Target, a TonB C-terminal domain-containing protein from Oxalobacteraceae: MSNKMFANKHYLGLVAALLLSGAASAIEVPATPDSRNCKADYPRAALANEEQGTVSMSLLVSAGGEVKDSRINKSSGSRALDNAALRKLAACKFAPGSKDGAPADTWTRVDYAWKID

Starting nanobody (VHH), numbered sequentially along the chain: QLQLVESGGGLVQPGGSLRLSCAASGFTFSSYMMAWVRQPHGKGLEYIATINNTGDIMYYSDSVKGRFTISRDNAKNTLYLQMNSLKPEDTAMYYCARLAKFWFMRIEYKGQGTQVTVSS

Predicted structure:
């Protein structure tokens, strides 16, 4: 009674912990954009103030290619520039990323450089 | 004829840096998105970074985690990859690729590649 119950409980717990740890390392391929149409217009106030900089963002792209979520990783230094890039990218269509060869919701990193030429 | 010629690969120690270049000819370079992809020995192609035609929007895989920077100079028809903090797992053949205009996931052309080897 005791040896069988100990072995089953300990074995099952160890297997579950190992499986969870292994699953956390699944291979992920990020989403990529499908169009050059992801270029935002320069916000007029930011242009007038000669604001420039690179905003780094993460976008959660669904298995269907739509942006579901976003976050700023590093601001350009201008809220207007950051928001304009985010709005435009959130409206873009992406080729979805994959996990273990199947389309999946994935995060992709985007750097958007605002330069005045 | 259309050519993509990669250069700048070599042997480097872990933590080191390399800058890859890709000279493009035979097409209107500034009209296309471009990518760097890599192939470790005995494995499939991995997308590393892509850049839009004007060079102001850049996309990166998590595998490079801010260590690599893609850029382009449209006046020189050249694509670049600055690789910093190199690790042994970055060892691969690196290819410059031109992406399709409307199916950008699709590599239309890639060059012969340049070998990057990171080892102590």
């Amino acid at each position: 009674m005791s040896n069988k119950m100990f072995a089953n409980k300990h074995y099952l717990g160890l297997v579950a912990a190992l499986l969870l740890s292994g699953a956390a390392s699944a291979i992920e391929v990020p989403a990529t954009p499908d169009s050059r149409n992801c270029k935002a217009d320069y916000p007029r106030a930011a242009l007038a103030n000669e604001e420039q900089g690179t905003v780094s963002m993460s976008l959660l792209v669904s298995a269907g290619g739509e942006v579901k979520d976003s976050r700023i990783n590093k601001s350009s230094g201008s809220r207007a520039l950051d928001n304009a890039a985010l709005r435009k990218l959130a409206a873009c269509k992406f080729a979805p990323g994959s996990k273990d060869g199947a389309p999946a919701d994935t995060w992709t990193r985007v750097d958007y450089a605002w330069k005045i030429d | 004829q259309l050519q993509l010629v990669e250069s700048g690969g070599g042997l480097v120690q872990p933590g080191g840096s390399l800058r890859l270049s890709c000279a493009a000819s035979g097409f209107t370079f500034s009209s296309y998105m471009m990518a760097w992809v890599r192939q470790p020995h005995g494995k499939g192609l991995e997308y590393i970074a892509t850049i839009n035609n004007t060079g102001d929007i850049m996309y990166y895989s998590d595998s490079v985690k801010g260590r690599f920077t893609i850029s382009r100079d449209n006046a020189k028809n050249t694509l670049y990859l600055q690789m910093n903090s190199l690790k042994p797992e970055d060892t691969a053949m690196y290819y410059c690729a031109r992406l399709a205009k409307f199916w950008f996931m699709r590599i239309e052309y890639k060059g012969q590649g340049t070998q990057v080897t990171v080892s102590s």

All structures and binding effects here are computed estimates that only experiments could confirm.

How does the nanobody mutation K101A affect binding?

Prediction: This variant is expected to be a much weaker binder than the starting sequence, which remains the parent. Binder K101 has no consistent target contact, yet alanine leaves no reliable bound pose. The contacts do not explain the loss.

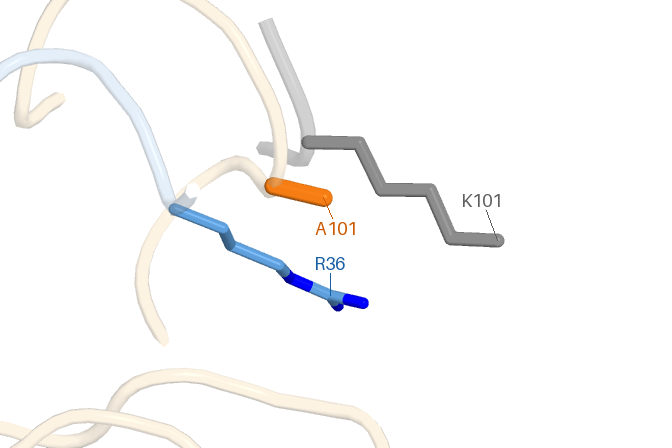
K101A near target R36, with the old side chain gray, the new one orange and the target blue. Each close-up shows one of several predicted models, with close polar atoms joined by dashes; the text follows the consensus of the predictions, so the two can differ.

What does M105F do?

Prediction: An about equally strong binder is expected, so the parent sequence stays. Binder M105 rests against target A95, while phenylalanine, in a shifted pose, meets target V29 and A31. One nonpolar contact seems to replace another.

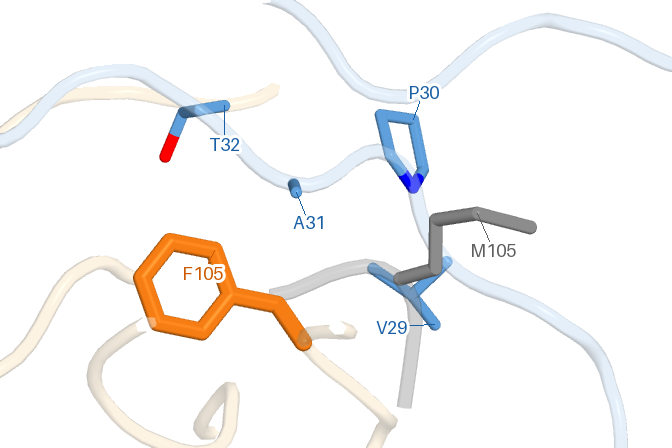
M105F with target V29, P30, A31 and T32, the old binder overlaid on the new pose.

How does K101P compare with the parent sequence?

Prediction: It is expected to be a weaker binder and is dropped. The lysine has no stable partner to lose, but the proline variant cannot be placed confidently, so the effect may be indirect.

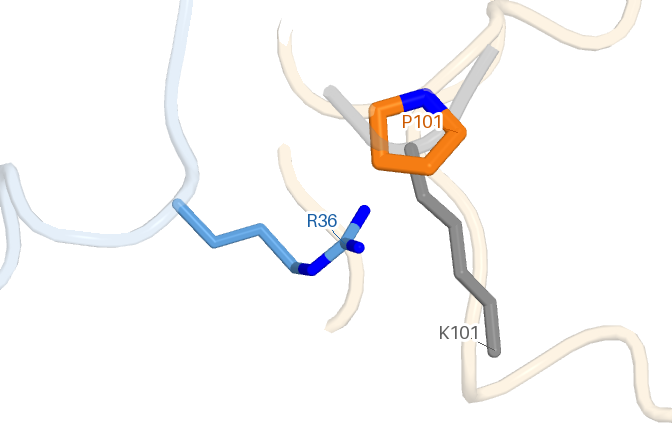
K101P overlaid on the parent pose, near target R36.

What follows from F104N?

Prediction: Expected binding is about unchanged, and the mutation is not kept. Binder F104 lies against target T32 and A95, whereas asparagine only grazes target D34. The pose moves and binder M33 reaches target P33, which may compensate.

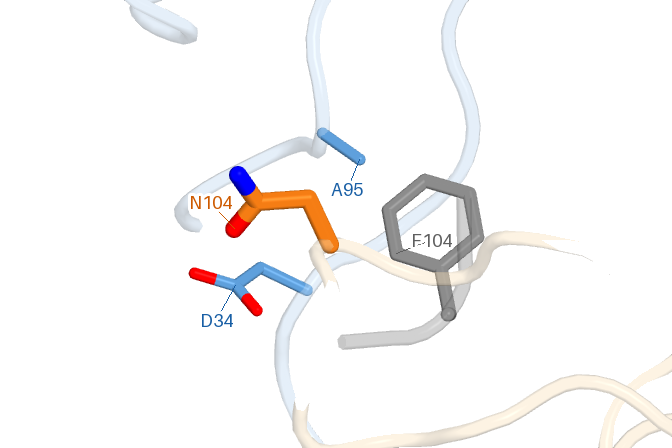
F104N with target D34 and A95, the old binder overlaid on the new pose.

And F104Y?

Prediction: A much weaker binder is expected, so phenylalanine stays. Tyrosine adds just a hydroxyl to the ring that meets target T32 and A95, yet no dependable pose emerges. Since asparagine is tolerated, polarity alone is an unlikely cause.

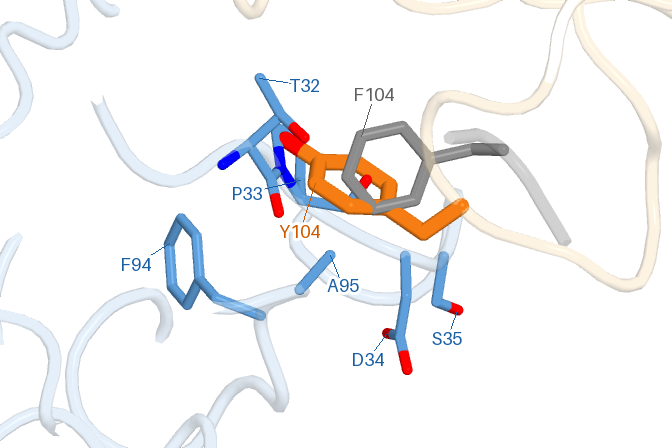
F104Y overlaid on the parent pose, with target T32 to S35, F94 and A95.

What is the effect of N53Y?

Prediction: The variant is expected to be a weaker binder and is set aside. Binder N53 makes no lasting target contact, and the tyrosine variant's placement is uncertain, leaving the cause unclear.

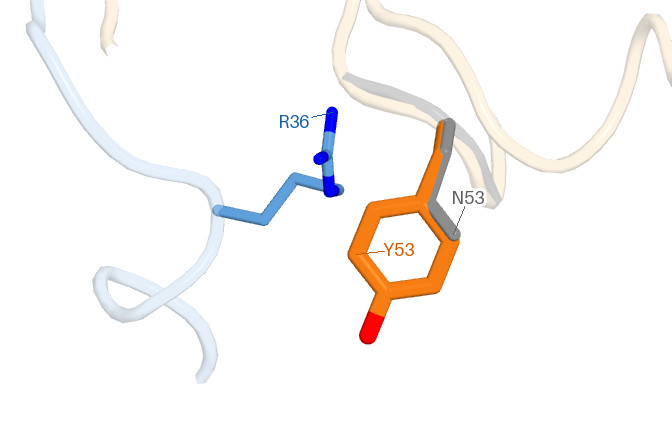
N53Y overlaid on the parent pose, near target R36.

How does N53H fare?

Prediction: It too is expected to be a weaker binder, so N53 stays. Again a residue without a steady partner is replaced and no reliable pose results. Both substitutions introduce rings, which might disturb the binder's own loop.

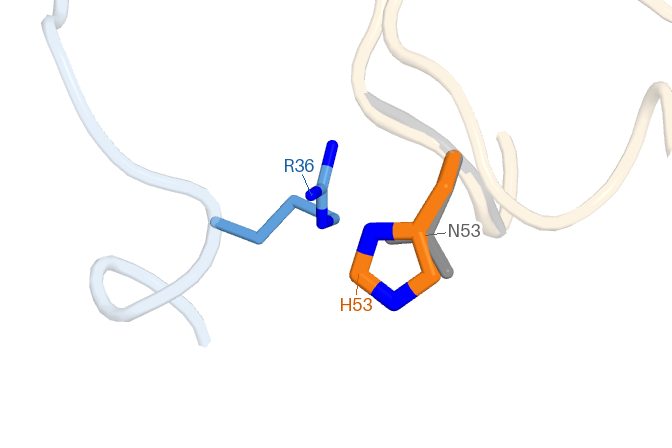
N53H overlaid on the parent pose, near target R36.

What happens with F102G?

Prediction: A stronger binder is expected, and this becomes the parent sequence. Binder F102 only brushes target D34, and glycine lightly touches target D34 and R36. As the pose shifts, binder M33 gains packing against target S35 and binder W103 against target K93, while binder M105 leaves target A95. Removing a bulky, little-used ring may let the loop settle differently.

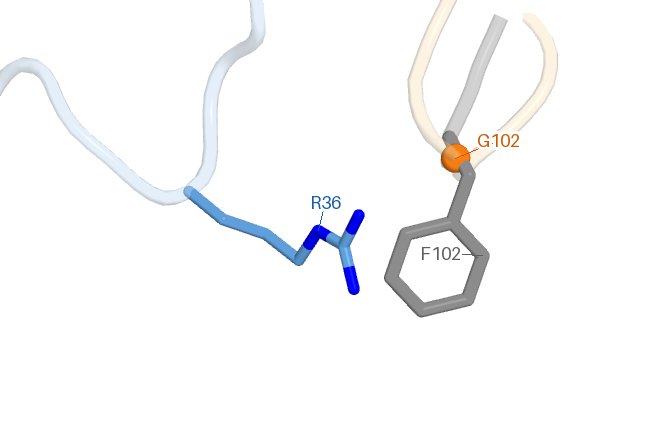
F102G near target R36, the old binder overlaid on the new pose.

Does Y109R alter binding?

Prediction: The variant is expected to be a comparable binder and is not carried forward. The pose moves, but neither tyrosine nor arginine consistently engages the target.

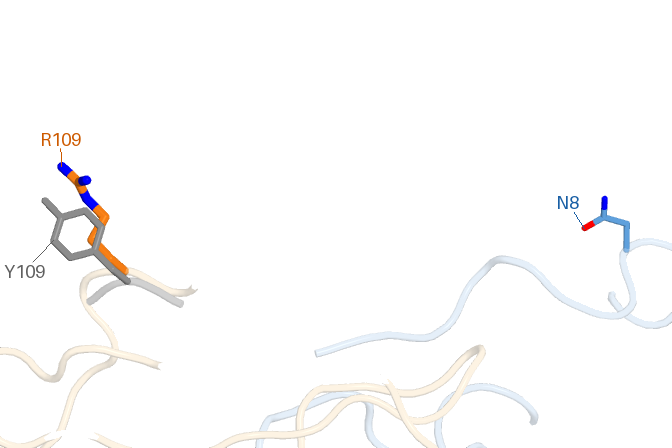
Y109R with target N8.

What does I57N do?

Prediction: It is expected to be a much weaker binder, so isoleucine stays. Binder I57 nestles against target K39 and Y112, while asparagine yields no trustworthy pose. A short polar amide probably cannot replace hydrocarbon packing against an aromatic ring and a lysine's aliphatic stem.

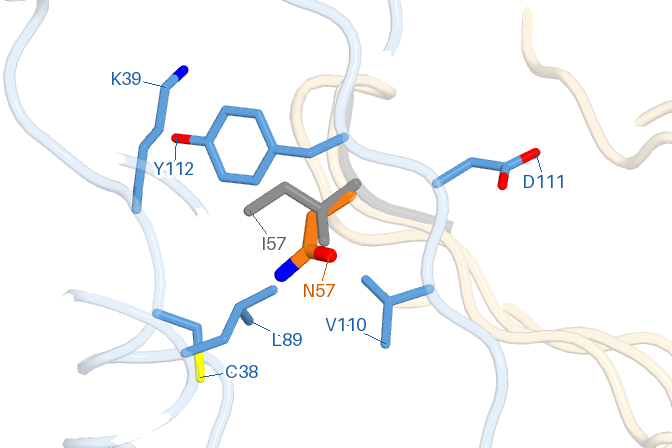
I57N overlaid on the parent pose, among target residues including C38, K39 and Y112.

How does M105D compare?

Prediction: A far weaker binder is expected, and the parent sequence stands. Binder M105 now lies against target T32 and P33, and with aspartate the complex cannot be modelled confidently. A carboxylate may be costly to bury there, particularly near acidic target D34.

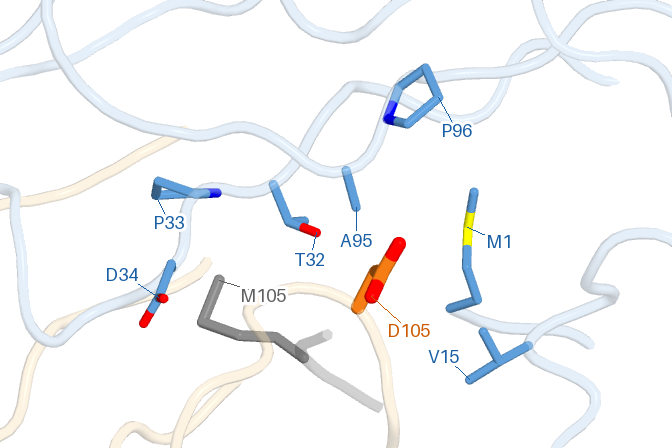
M105D overlaid on the parent pose, among target residues including T32, P33, D34 and A95.

What about M105P?

Prediction: This variant is expected to be a stronger binder, and M105P joins F102G in the parent sequence. Methionine's packing against target T32 and P33 gives way to a light touch on T32 in a shifted pose. Reduced contact does not explain the gain, but proline may hold the loop in a useful shape.

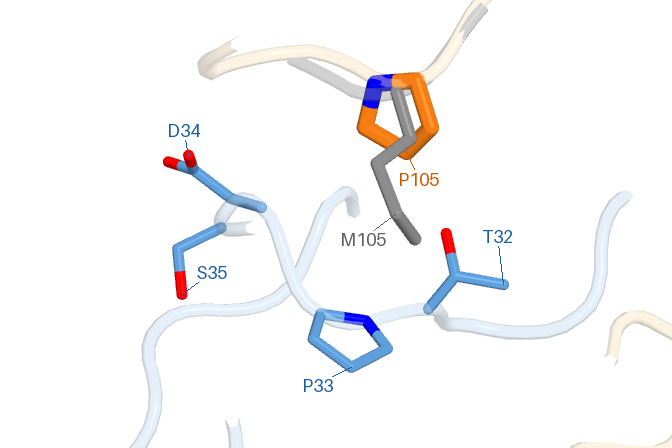
M105P with target T32, P33, D34 and S35.

What results from I57D+W103H?

Prediction: The pair is expected to give a much weaker binder, and neither is kept. In the parent, binder I57 sits against target C38, K39 and Y112, and binder W103 skims target D34. The variant has no reliable pose. Losing isoleucine is a plausible cause, given I57N, but the two effects cannot be separated.

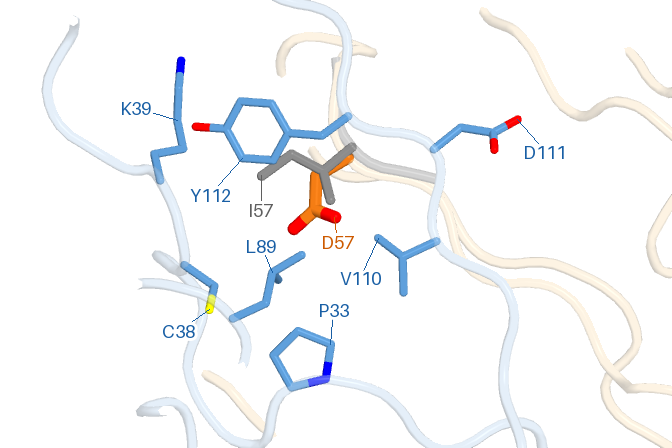
I57D overlaid on the parent pose, among target residues including C38, K39 and Y112.

How does P105W fare?

Prediction: A weaker binder is expected, so proline stays. Binder P105 scarcely reaches target T32, whereas tryptophan rests on target V29 and binder Y60 gains packing against target D111. The added contacts may not repay the loss of proline's backbone restraint.

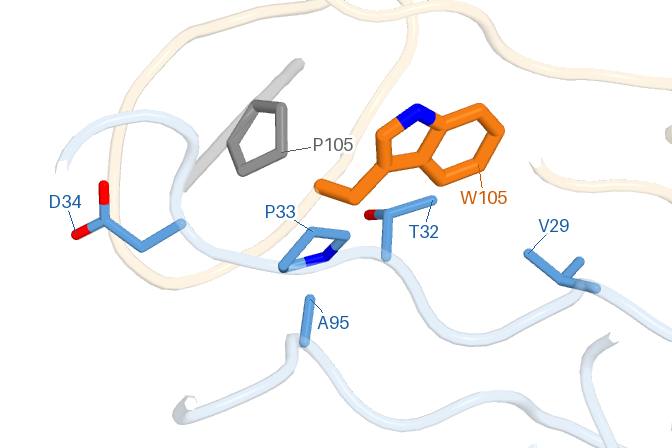
P105W with target V29, T32, P33, D34 and A95.

What is the effect of T54D+W103P?

Prediction: The variant is expected to be a much stronger binder, and both mutations enter the parent sequence. Binder T54 only grazes target K39, but aspartate forms a salt bridge with it. Binder P103, like the tryptophan before it, just brushes target D34, and the shifted pose brings binder P105 against target P33. Charge pairing and loop stiffening could both contribute, though neither mutation is tested alone.

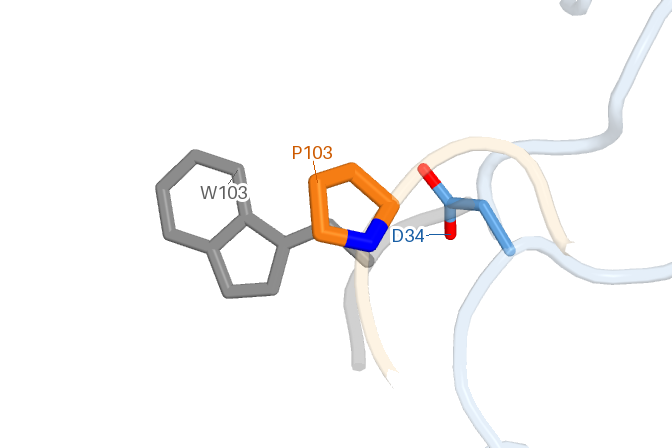
W103P with target D34.

What happens with I57Q+R106K?

Prediction: Together they are expected to make a weaker binder and are dropped. Binder I57 contacts target K39 and Y112, while glutamine keeps Y112 and hydrogen-bonds to the backbone of target C38. Binder R106 lies along target I27 and E28, but lysine finds no steady partner. The pose shifts, and binder P105 leaves target P33. Lost packing from either mutation could be responsible.

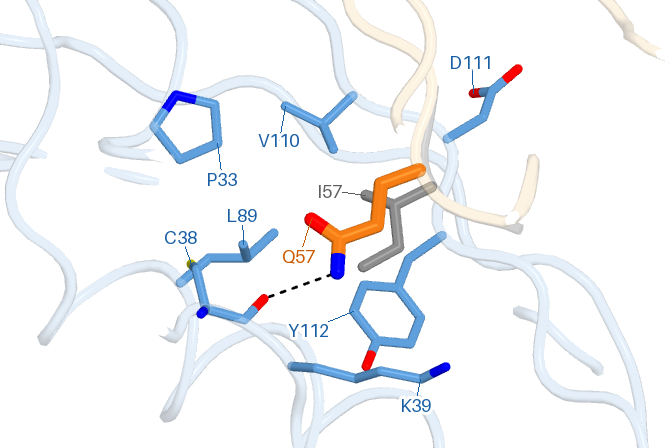
I57Q among target residues including C38, K39 and Y112.

How does D56R+I107H compare?

Prediction: It is expected to be a weaker binder, leaving the parent sequence unchanged. At binder position 56, arginine keeps the backbone hydrogen bond with target A113 but trades the salt bridge to target K39 for one to D117, plus a hydrogen bond to the K115 backbone. Histidine loses binder I107's backbone bond with target I27. In the shifted pose, binder Y60 loses its bond to target T108 and packing on R109, and binder P105 leaves target P33. These losses seem to outweigh the gains, with neither mutation isolated.

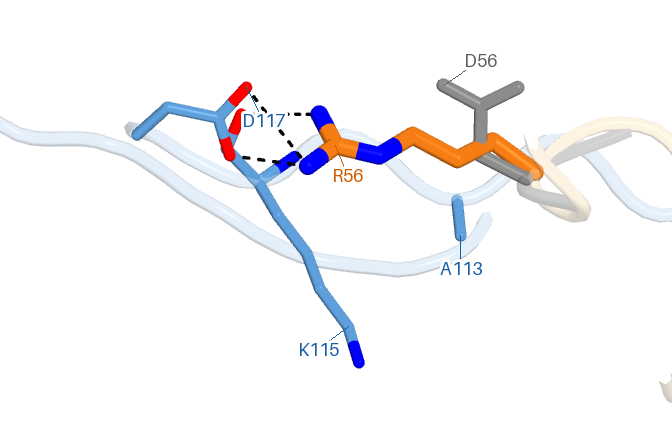
D56R with target A113, K115 and D117, the old binder overlaid on the new pose.

What does F104E do?

Prediction: A weaker binder is expected, so phenylalanine is retained. Binder F104 rests on target A95, while glutamate makes no lasting contact and the pose shifts to put binder P105 there. Since neutral asparagine is tolerated in an earlier parent, negative charge near target E28 and D34 may matter more than losing the ring.

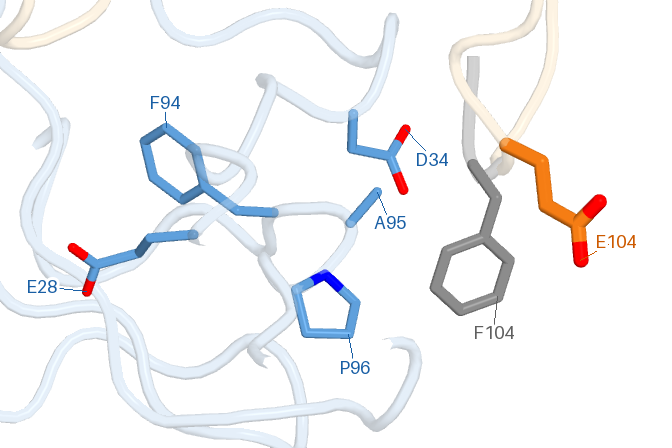
F104E with target E28, D34, F94, A95 and P96.

The best design overall carries T54D+F102G+W103P+M105P, has a confidently modelled interface and is expected to be a much stronger binder than the start: QLQLVESGGGLVQPGGSLRLSCAASGFTFSSYMMAWVRQPHGKGLEYIATINNDGDIMYYSDSVKGRFTISRDNAKNTLYLQMNSLKPEDTAMYYCARLAKGPFPRIEYKGQGTQVTVSS

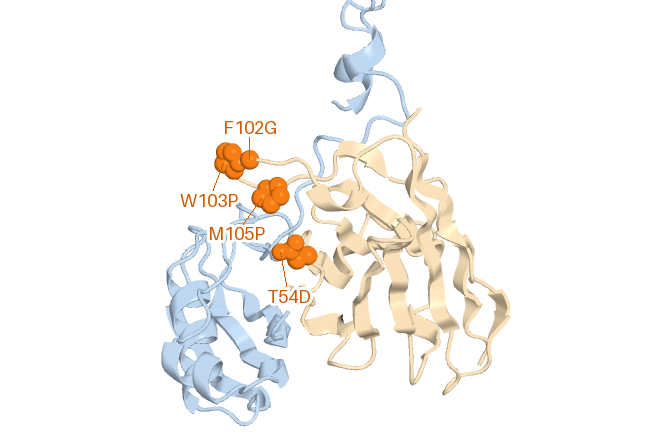
The final complex, with the target pale blue, the binder pale orange and side chains that differ from the start as orange spheres.

For this target, the predictions favor a binder that pairs with its strand, through backbone hydrogen bonds from binder D56, M58 and Y60 to target A113, D111 and R109, respectively. Alongside, they favor a hydrophobic side chain at binder position 57 against target K39 and Y112, and acidic ones at 54 and 56 facing K39, although the evidence for those acids comes from paired mutations. Aromatic binder Y59 covers target P33, L89, F94 and V110, and binder Y47 covers target V29, P30 and T32, but neither is varied.

In the binder's long loop, the predictions favor glycine at 102 and proline at 105, with proline at 103 supported only together with T54D. Binder F104 rests on target A95, while binder R106 and I107 hold the target loop around I27 through packing and a backbone bond. The predictions argue against polar residues at binder position 57, negative charge at 104 or 105, tyrosine at 104, tryptophan at 105 and aromatic rings at 53. They also favor keeping binder K101 despite the like charge of nearby target R36, a reminder that a residue without an obvious partner may still matter.